Engineer: The target is an AlpA family transcriptional regulator from Bacteria, and the binder is a nanobody. Both chains are numbered sequentially.
Target: MQEVQVSTQAQFKHFTHNDRVIKLRDVIELTGLKKTSIYNLIKKNEFPKQITLARNSVGWVQSEVLQWVNDLMINRDLLH
Starting nanobody: QVQLVESGGRLVQTGGSLRLSCAASGDISSIIQMGWFRQAPGKEREFVAAILWNADITYYADSVAGRFTISRDNAKNTVALQMNSLKPEDTAIYYCAAVSIDDDDSISLYWGQGTQVTVSS

Co-folded model of the target and the binder:
């Protein structure tokens, strides 16, 4: 089985460079996943983990979620 | 299940433009991302462009950035690839791809049959 090299680094340079912490609603919108799917994937270590914000607030780093989305298409078919 | 059908591939001259289209059918509501790959003769399949289905966020391979534009038509469940300033090295079979997630959270990748693009000098 032959691996295909794909430049995912170059594609992240074309995302809007405004990394931020996003909330569950934003994650749902970006990924198209249902809430339960997100938490189930987290439990399986198959989704970026939440980070704790101050005062009992949690979120995700936007670039980590976008990297996860990108990897679904590229790494799943083209991985080594 | 998701089915993908590409169209629009043909012979064009260097410097020309071409628009590819991919129609999705079947379980369209399960799609979370669509995109394009290409494979030239004797080479491995490589990523070209993708669009997140819900957010209009796009991303491109370096080799096509600034020349190609991926877009979608929500009303027709289609994704298009506008290819400008074409070069002979863009010659390849172009494949549409979709990422879906089903009710048991299984993630699947679907491929179309491909459409041939040939760029001549």

Analyst: Every structure and every binding effect we discuss is a computed prediction; none of it has been measured in a laboratory.

Engineer: Does G35->F, at the end of CDR1, do anything to binding at all?

Analyst: Yes, it is predicted to weaken it, so the starting design stays the baseline. Neither version can be placed on the target with confidence, so there are no contacts to explain the drop. One possible reason is size: phenylalanine puts a large ring where glycine had no side chain, which may disturb the loop.

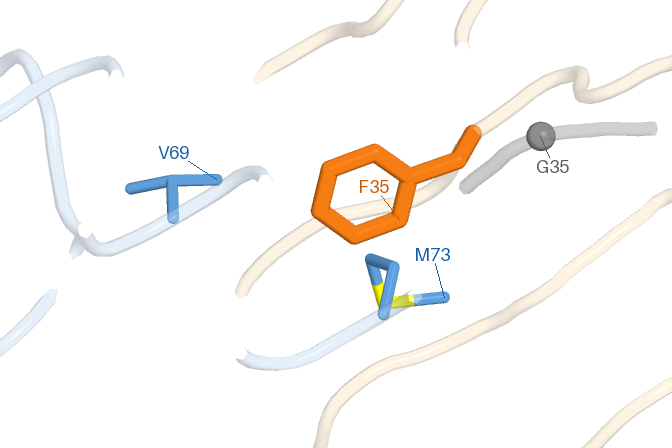
G35->F, with the old side chain in gray, the new one in orange and the target's V69 and M73 in blue. The close-ups each come from a single predicted structure, whose polar contacts are dashed; a bond that most other predictions lack is treated as absent in the text.

Engineer: Explain how M34->Y, also in CDR1, changes binding to the target.

Analyst: It leaves predicted binding as is, and the baseline doesn't change. Here too the model gives no trustworthy placement before or after. Tyrosine is aromatic and more polar than methionine, but nothing shows whether that matters at this position.

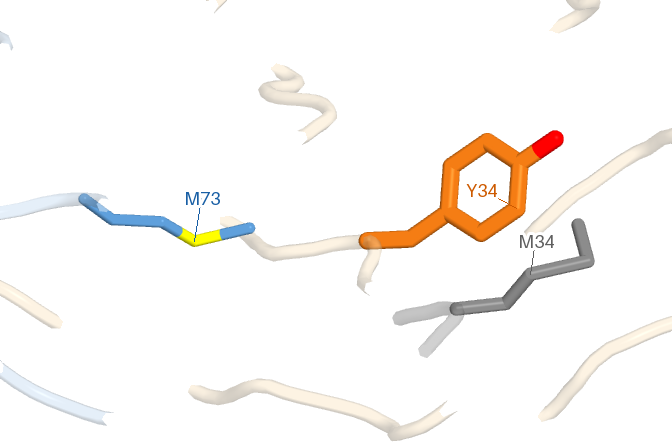
M34->Y, drawn with M73 of the target.

Engineer: The next candidate carries L52->M in CDR2 plus L109->H in CDR3. Does the pair tend to improve or spoil binding?

Analyst: It tends to improve it, according to the predictions, and this candidate becomes the baseline. The old leucines had no reliable contacts to compare. Now the binder's M52 rests against the target's T31 and V69, while H109 hydrogen-bonds to R76 and also touches L78. A likely reason is that each new side chain finds a suitable neighbor: greasy methionine beside V69, polar histidine beside R76. The swaps came together, so neither can claim the gain.

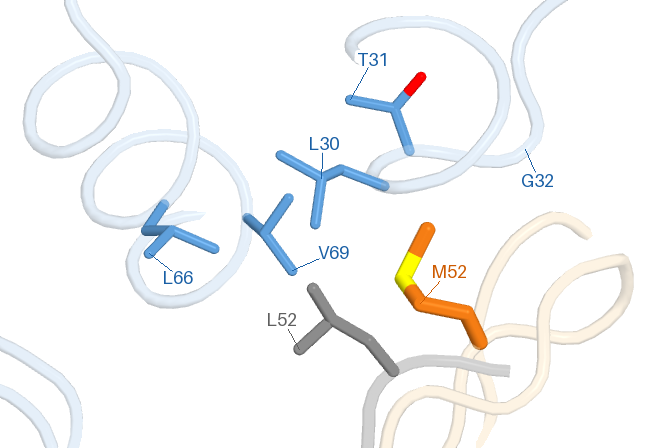
L52->M, drawn with L30, T31, G32, L66 and V69 of the target.

Engineer: Would I32->Y in CDR1 plus A97->Q at the start of CDR3 make the binder better?

Analyst: Probably not; it looks worse, and the baseline holds. In the baseline, I32 sits against the target's L33 and A97 against its M73. With both swaps the model loses its confident placement. Both replacements are larger and more polar, which may suit these greasy contacts poorly, but the pair can't be separated.

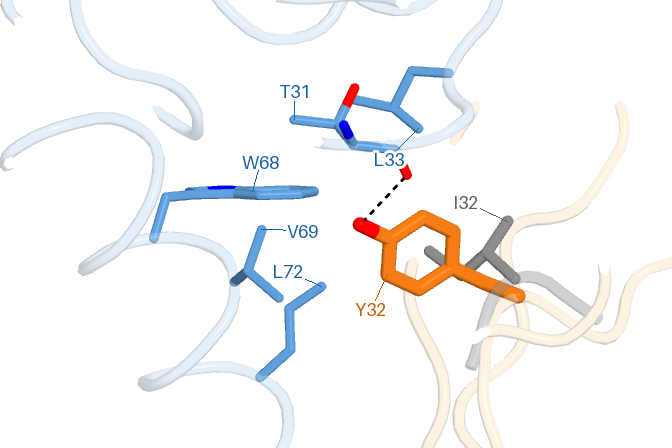
I32->Y, drawn with T31, L33, W68, V69 and L72 of the target.

Engineer: Does Y59->W, at the far end of CDR2, make the binder–target association less stable?

Analyst: No, predicted stability is about the same, and the baseline stays. Either ring lies against the target's V69 and N70, and tryptophan adds a hydrogen bond to N70. The binder also shifts: Q33 gives up a hydrogen bond to the backbone of M73, and D105 loses touch with N40. Those losses may offset the gain.

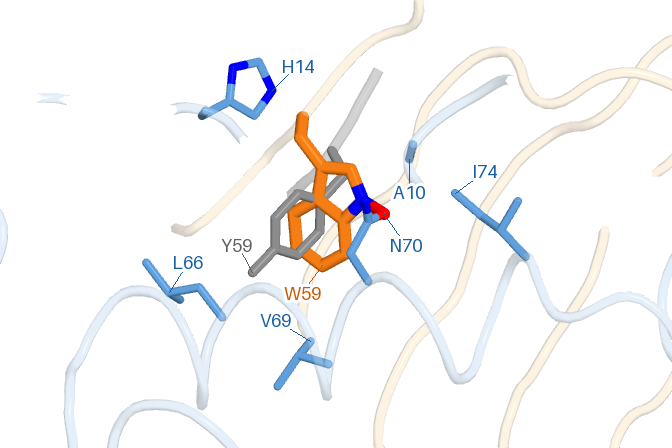
Y59->W, drawn with A10, H14, L66, V69, N70 and I74 of the target.

Engineer: Now two neighbors in CDR3, D105->A plus S106->I. Does the candidate raise, lower or preserve binding?

Analyst: It is predicted to preserve it, so the baseline is unchanged. That is a little surprising, because D105 hydrogen-bonds to the target's S37 and N40, and alanine cannot. The backbone at 105 still bonds to K44, though, and position 106 only grazes K44 either way. The binder also resettles, with M52 and I57 moving onto L66. The contacts don't say whether that, or I106, covers the loss.

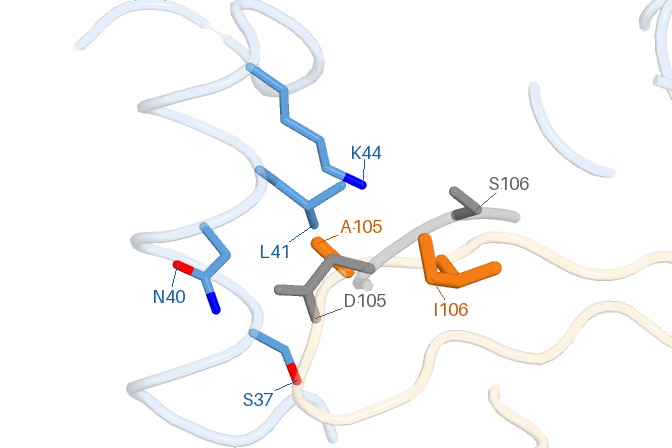
D105->A and S106->I, drawn with S37, N40, L41 and K44 of the target.

Engineer: Does Q33->A, in CDR1, do anything to binding at all?

Analyst: Yes, it is predicted to strengthen it by a large margin, and A33 goes into the new baseline. Glutamine had both a hydrogen bond to the backbone of the target's M73 and contact with its side chain; alanine keeps only the contact. The likely reason is that a small, nonpolar residue suits the space beside M73 better than a long polar one. The binder shifts as well, bringing I32 onto V69, M52 onto L30 and I57 onto L66.

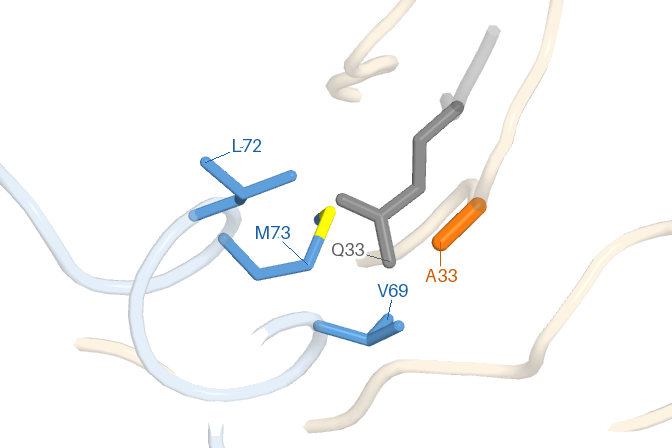
Q33->A, drawn with V69, L72 and M73 of the target.

Engineer: Explain how I32->L, N54->G and D105->R together change binding. That is one swap in each CDR.

Analyst: They erode it badly, by prediction, and the baseline stands. Before the swaps, I32 touches the target's L33 and V69, N54 lies at the edge of the stretch from E29 to G32, and D105 bonds to S37 and N40. Afterwards no reliable placement remains. Arginine brings a positive charge close to the target's K44, a plausible source of trouble, but with three swaps the blame can't be assigned.

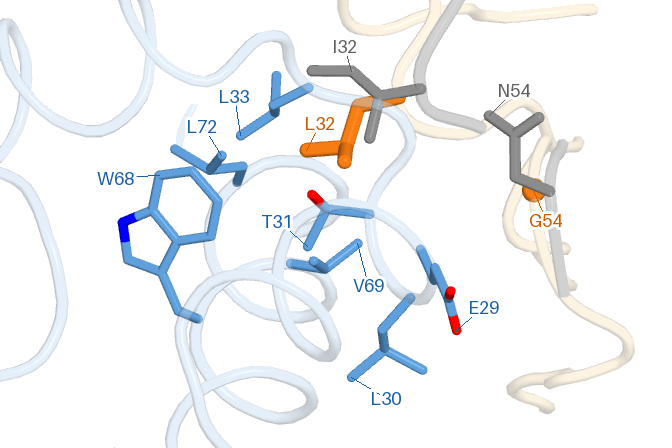
I32->L and N54->G, drawn with E29, L30, T31, L33, W68, V69 and L72 of the target.

Engineer: And I32->T in CDR1 with N54->T and I57->Y in CDR2? Does this set tend to improve or spoil binding?

Analyst: It tends to spoil it, and the predicted loss is large; the baseline remains. On paper the contacts look richer: T54 hydrogen-bonds to the backbone of the target's E29 and L30, and Y57 bonds to Q62. Against that, T32 no longer reaches L33, Y59 leaves V69, and D105 loses N40 along with its backbone bond to K44. Those losses may matter more, but the contacts alone don't account for so steep a fall.

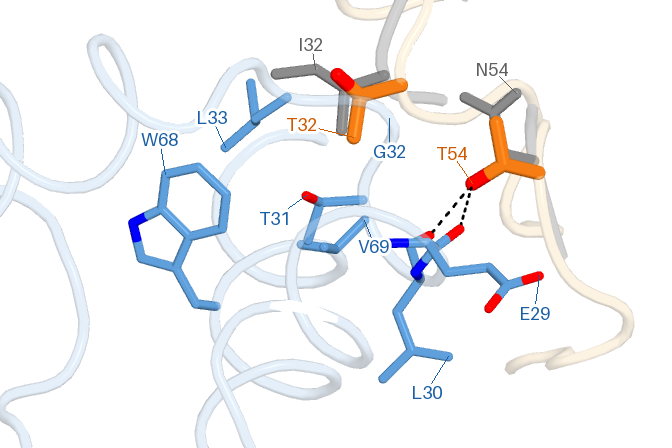
I32->T and N54->T, drawn with E29, L30, T31, G32, L33, W68 and V69 of the target.

Engineer: The baseline has changed since Y59->W was first tried. Would it make the binder better now?

Analyst: Probably not; it still looks unchanged, and the baseline keeps Y59. Tyrosine hydrogen-bonds to the backbone of the target's L66 and lies against V69 and N70. Tryptophan gives up that bond but adds contact with the L66 side chain. A likely reading is that one polar contact is traded for one greasy one.

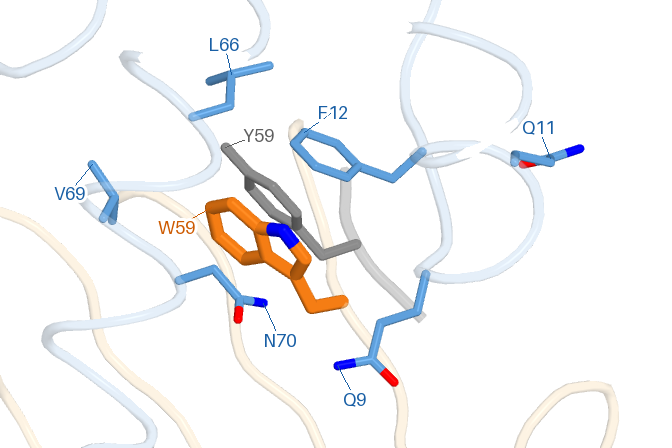
Y59->W on the newer baseline, drawn with Q9, Q11, F12, L66, V69 and N70 of the target.

Engineer: Does I32->P in CDR1 plus D104->F in CDR3 make the association less stable?

Analyst: Yes, the association is predicted to become far less stable, and the baseline stays. I32 sits firmly against the target's L33 and V69, while proline only skims them and T31. M52 also loses its contact with T31. Position 104 merely brushes K44 before and after. Proline's smaller, rigid side chain may fill the site poorly, though F104 could also contribute.

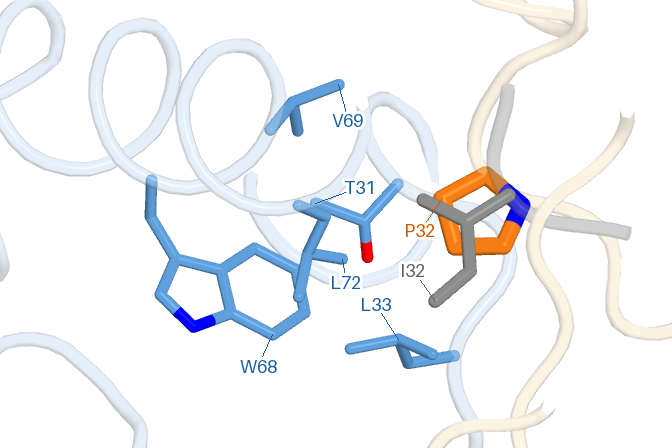
I32->P, drawn with T31, L33, W68, V69 and L72 of the target.

Engineer: Does the trimmer I57->V, in CDR2, raise, lower or preserve binding?

Analyst: It is predicted to preserve it, and the baseline keeps I57. Both side chains rest against the target's L66. They are both branched and greasy, so losing one carbon probably matters little here.

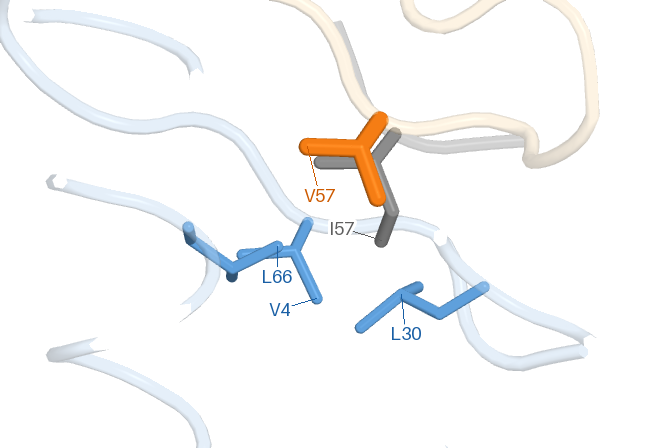
I57->V, drawn with V4, L30 and L66 of the target.

Engineer: Does D105->H, by itself in CDR3, do anything to binding?

Analyst: Yes, it is predicted to weaken it, so D105 stays in the baseline. Histidine keeps the hydrogen bond to the target's S37 and the backbone bond to K44, and it adds contact with T36, but it loses the hydrogen bond to N40. That loss can't be the whole story: alanine lost the same bond, alongside S106->I on an earlier baseline, and binding held level. The contacts don't settle the matter.

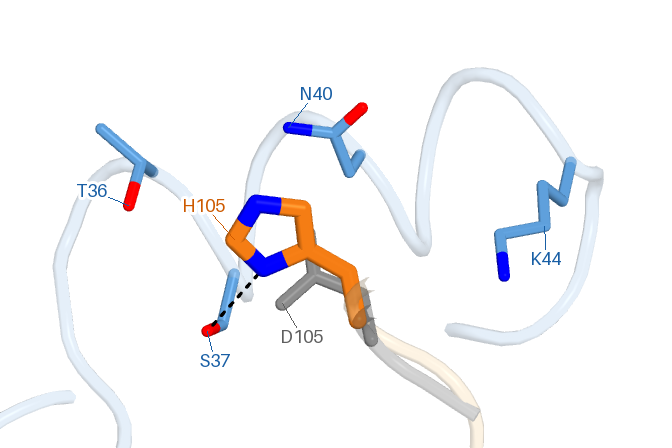
D105->H, drawn with T36, S37, N40 and K44 of the target.

Engineer: Explain what I57->T and Y59->R in CDR2 do together with I107->L in CDR3.

Analyst: They erode predicted binding, and the baseline holds. T57 swaps its contact with the target's L66 for a hydrogen bond to the backbone of L30. R59 keeps V69 and N70 but loses the bond to the backbone of L66. L107 still touches L72, as isoleucine did. Replacing greasy contact at L66 with polar groups may be the cost, though the three swaps can't be told apart.

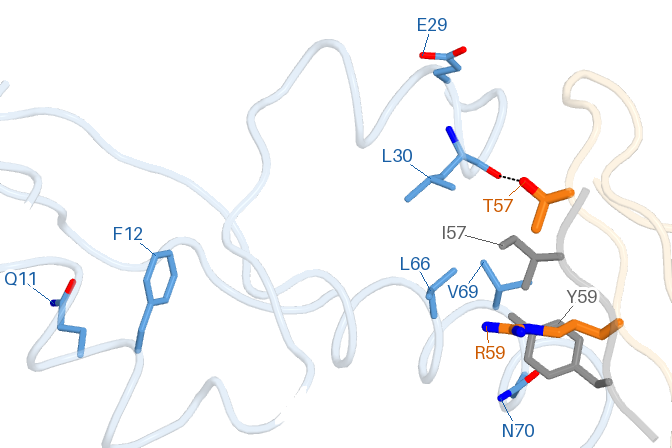
Y59->R and I57->T, drawn with Q11, F12, E29, L30, L66, V69 and N70 of the target.

Engineer: Here are three swaps in CDR2: A50->E, I57->V and Y59->W. Does this candidate tend to improve or spoil binding?

Analyst: It tends to improve it, by prediction, and all three swaps enter the new baseline. E50 keeps alanine's contact with the target's M73 and adds a hydrogen bond to N70, which alanine cannot make. V57 stays on L66, and W59 covers L66, V69 and N70. Since I57->V and Y59->W each left binding level when tried alone, E50 is the likeliest source of the gain, though the three may work together.

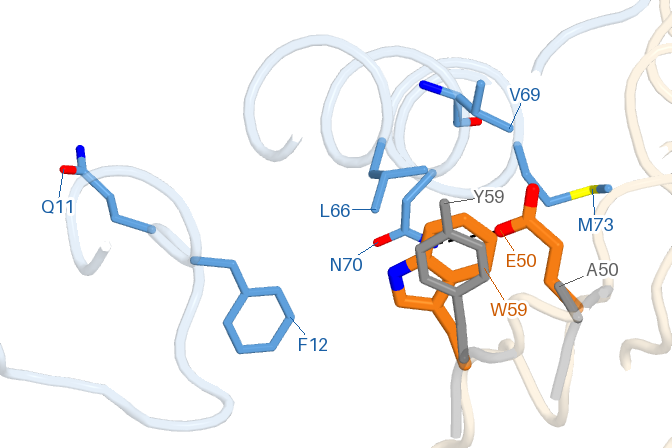
Y59->W and A50->E, drawn with Q11, F12, L66, V69, N70 and M73 of the target.

Engineer: Would M52->L, N54->G and W59->Y, all in CDR2, make the binder better?

Analyst: Probably not; it looks far worse, and the baseline is kept. L52 holds the target's L66 and V69 but loses L30 and T31. Y59 keeps only N70. E50 drops its hydrogen bond to N70, and D105 its backbone bond to K44. The likely reason is the shrunken greasy contact, but no single swap can be blamed.

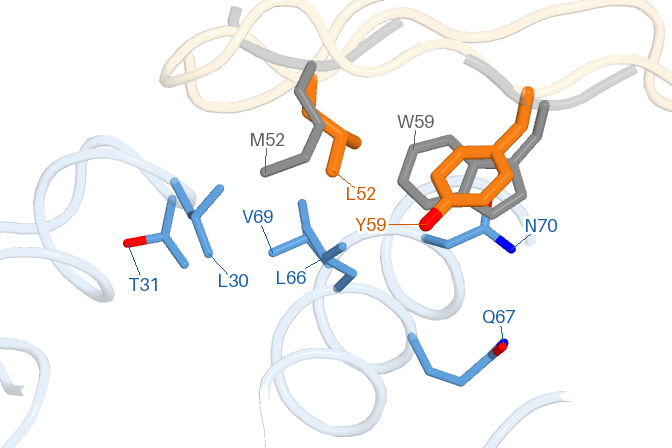
M52->L and W59->Y, drawn with L30, T31, L66, Q67, V69 and N70 of the target.

Engineer: That was the last trial. Which design comes out on top?

Analyst: The baseline with E50, V57 and W59, which also carries A33, M52 and H109. It is predicted to bind far better than the starting design, and its placement on the target is now confident.
Final nanobody: QVQLVESGGRLVQTGGSLRLSCAASGDISSIIAMGWFRQAPGKEREFVAEIMWNADVTWYADSVAGRFTISRDNAKNTVALQMNSLKPEDTAIYYCAAVSIDDDDSISHYWGQGTQVTVSS

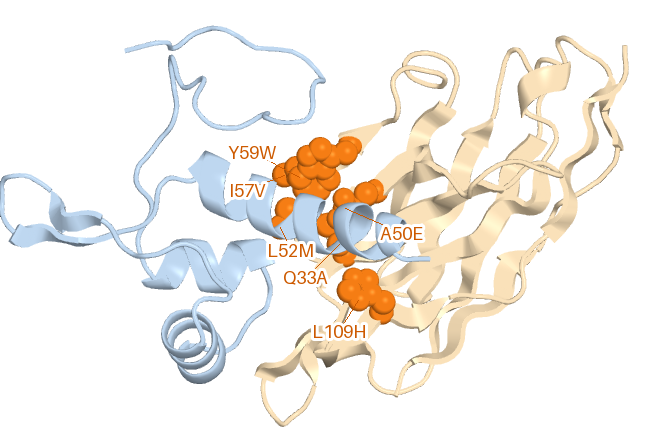
The whole final complex, with the target in pale blue, the binder in pale orange and the side chains that differ from the start as orange spheres.

Engineer: So what does this target want from a binder?

Analyst: The predictions favor a greasy center with polar contacts around it. The target's L30, L33, L66, V69, L72 and M73 form the greasy part. Against it, they favor isoleucine at 32, methionine at 52, isoleucine or valine at 57, and tyrosine or tryptophan at 59. Position 33 gives the clearest lesson: small alanine beside M73 is far better than glutamine, even at the cost of a hydrogen bond.

Engineer: And the polar contacts?

Analyst: Glutamate at 50 pairs with the target's N70, and histidine at 109 sits by R76, although each arrived with other swaps. At 105, aspartate faces S37, N40 and K44 and is the safest choice: histidine alone looks worse, yet alanine, paired with I106, cost nothing.

Engineer: What should a designer avoid?

Analyst: Replacing I32, first of all. Tyrosine, leucine, threonine and proline each appeared in a losing candidate, though never alone. Changes at N54 look risky for the same reason, with glycine twice and threonine once in sets that fell far. Be wary, too, of polar or charged side chains facing L66 from 57 and 59, and of bulk at G35. Above all, don't just count hydrogen bonds: here, gaining one did not guarantee a better prediction, and losing one did not rule it out.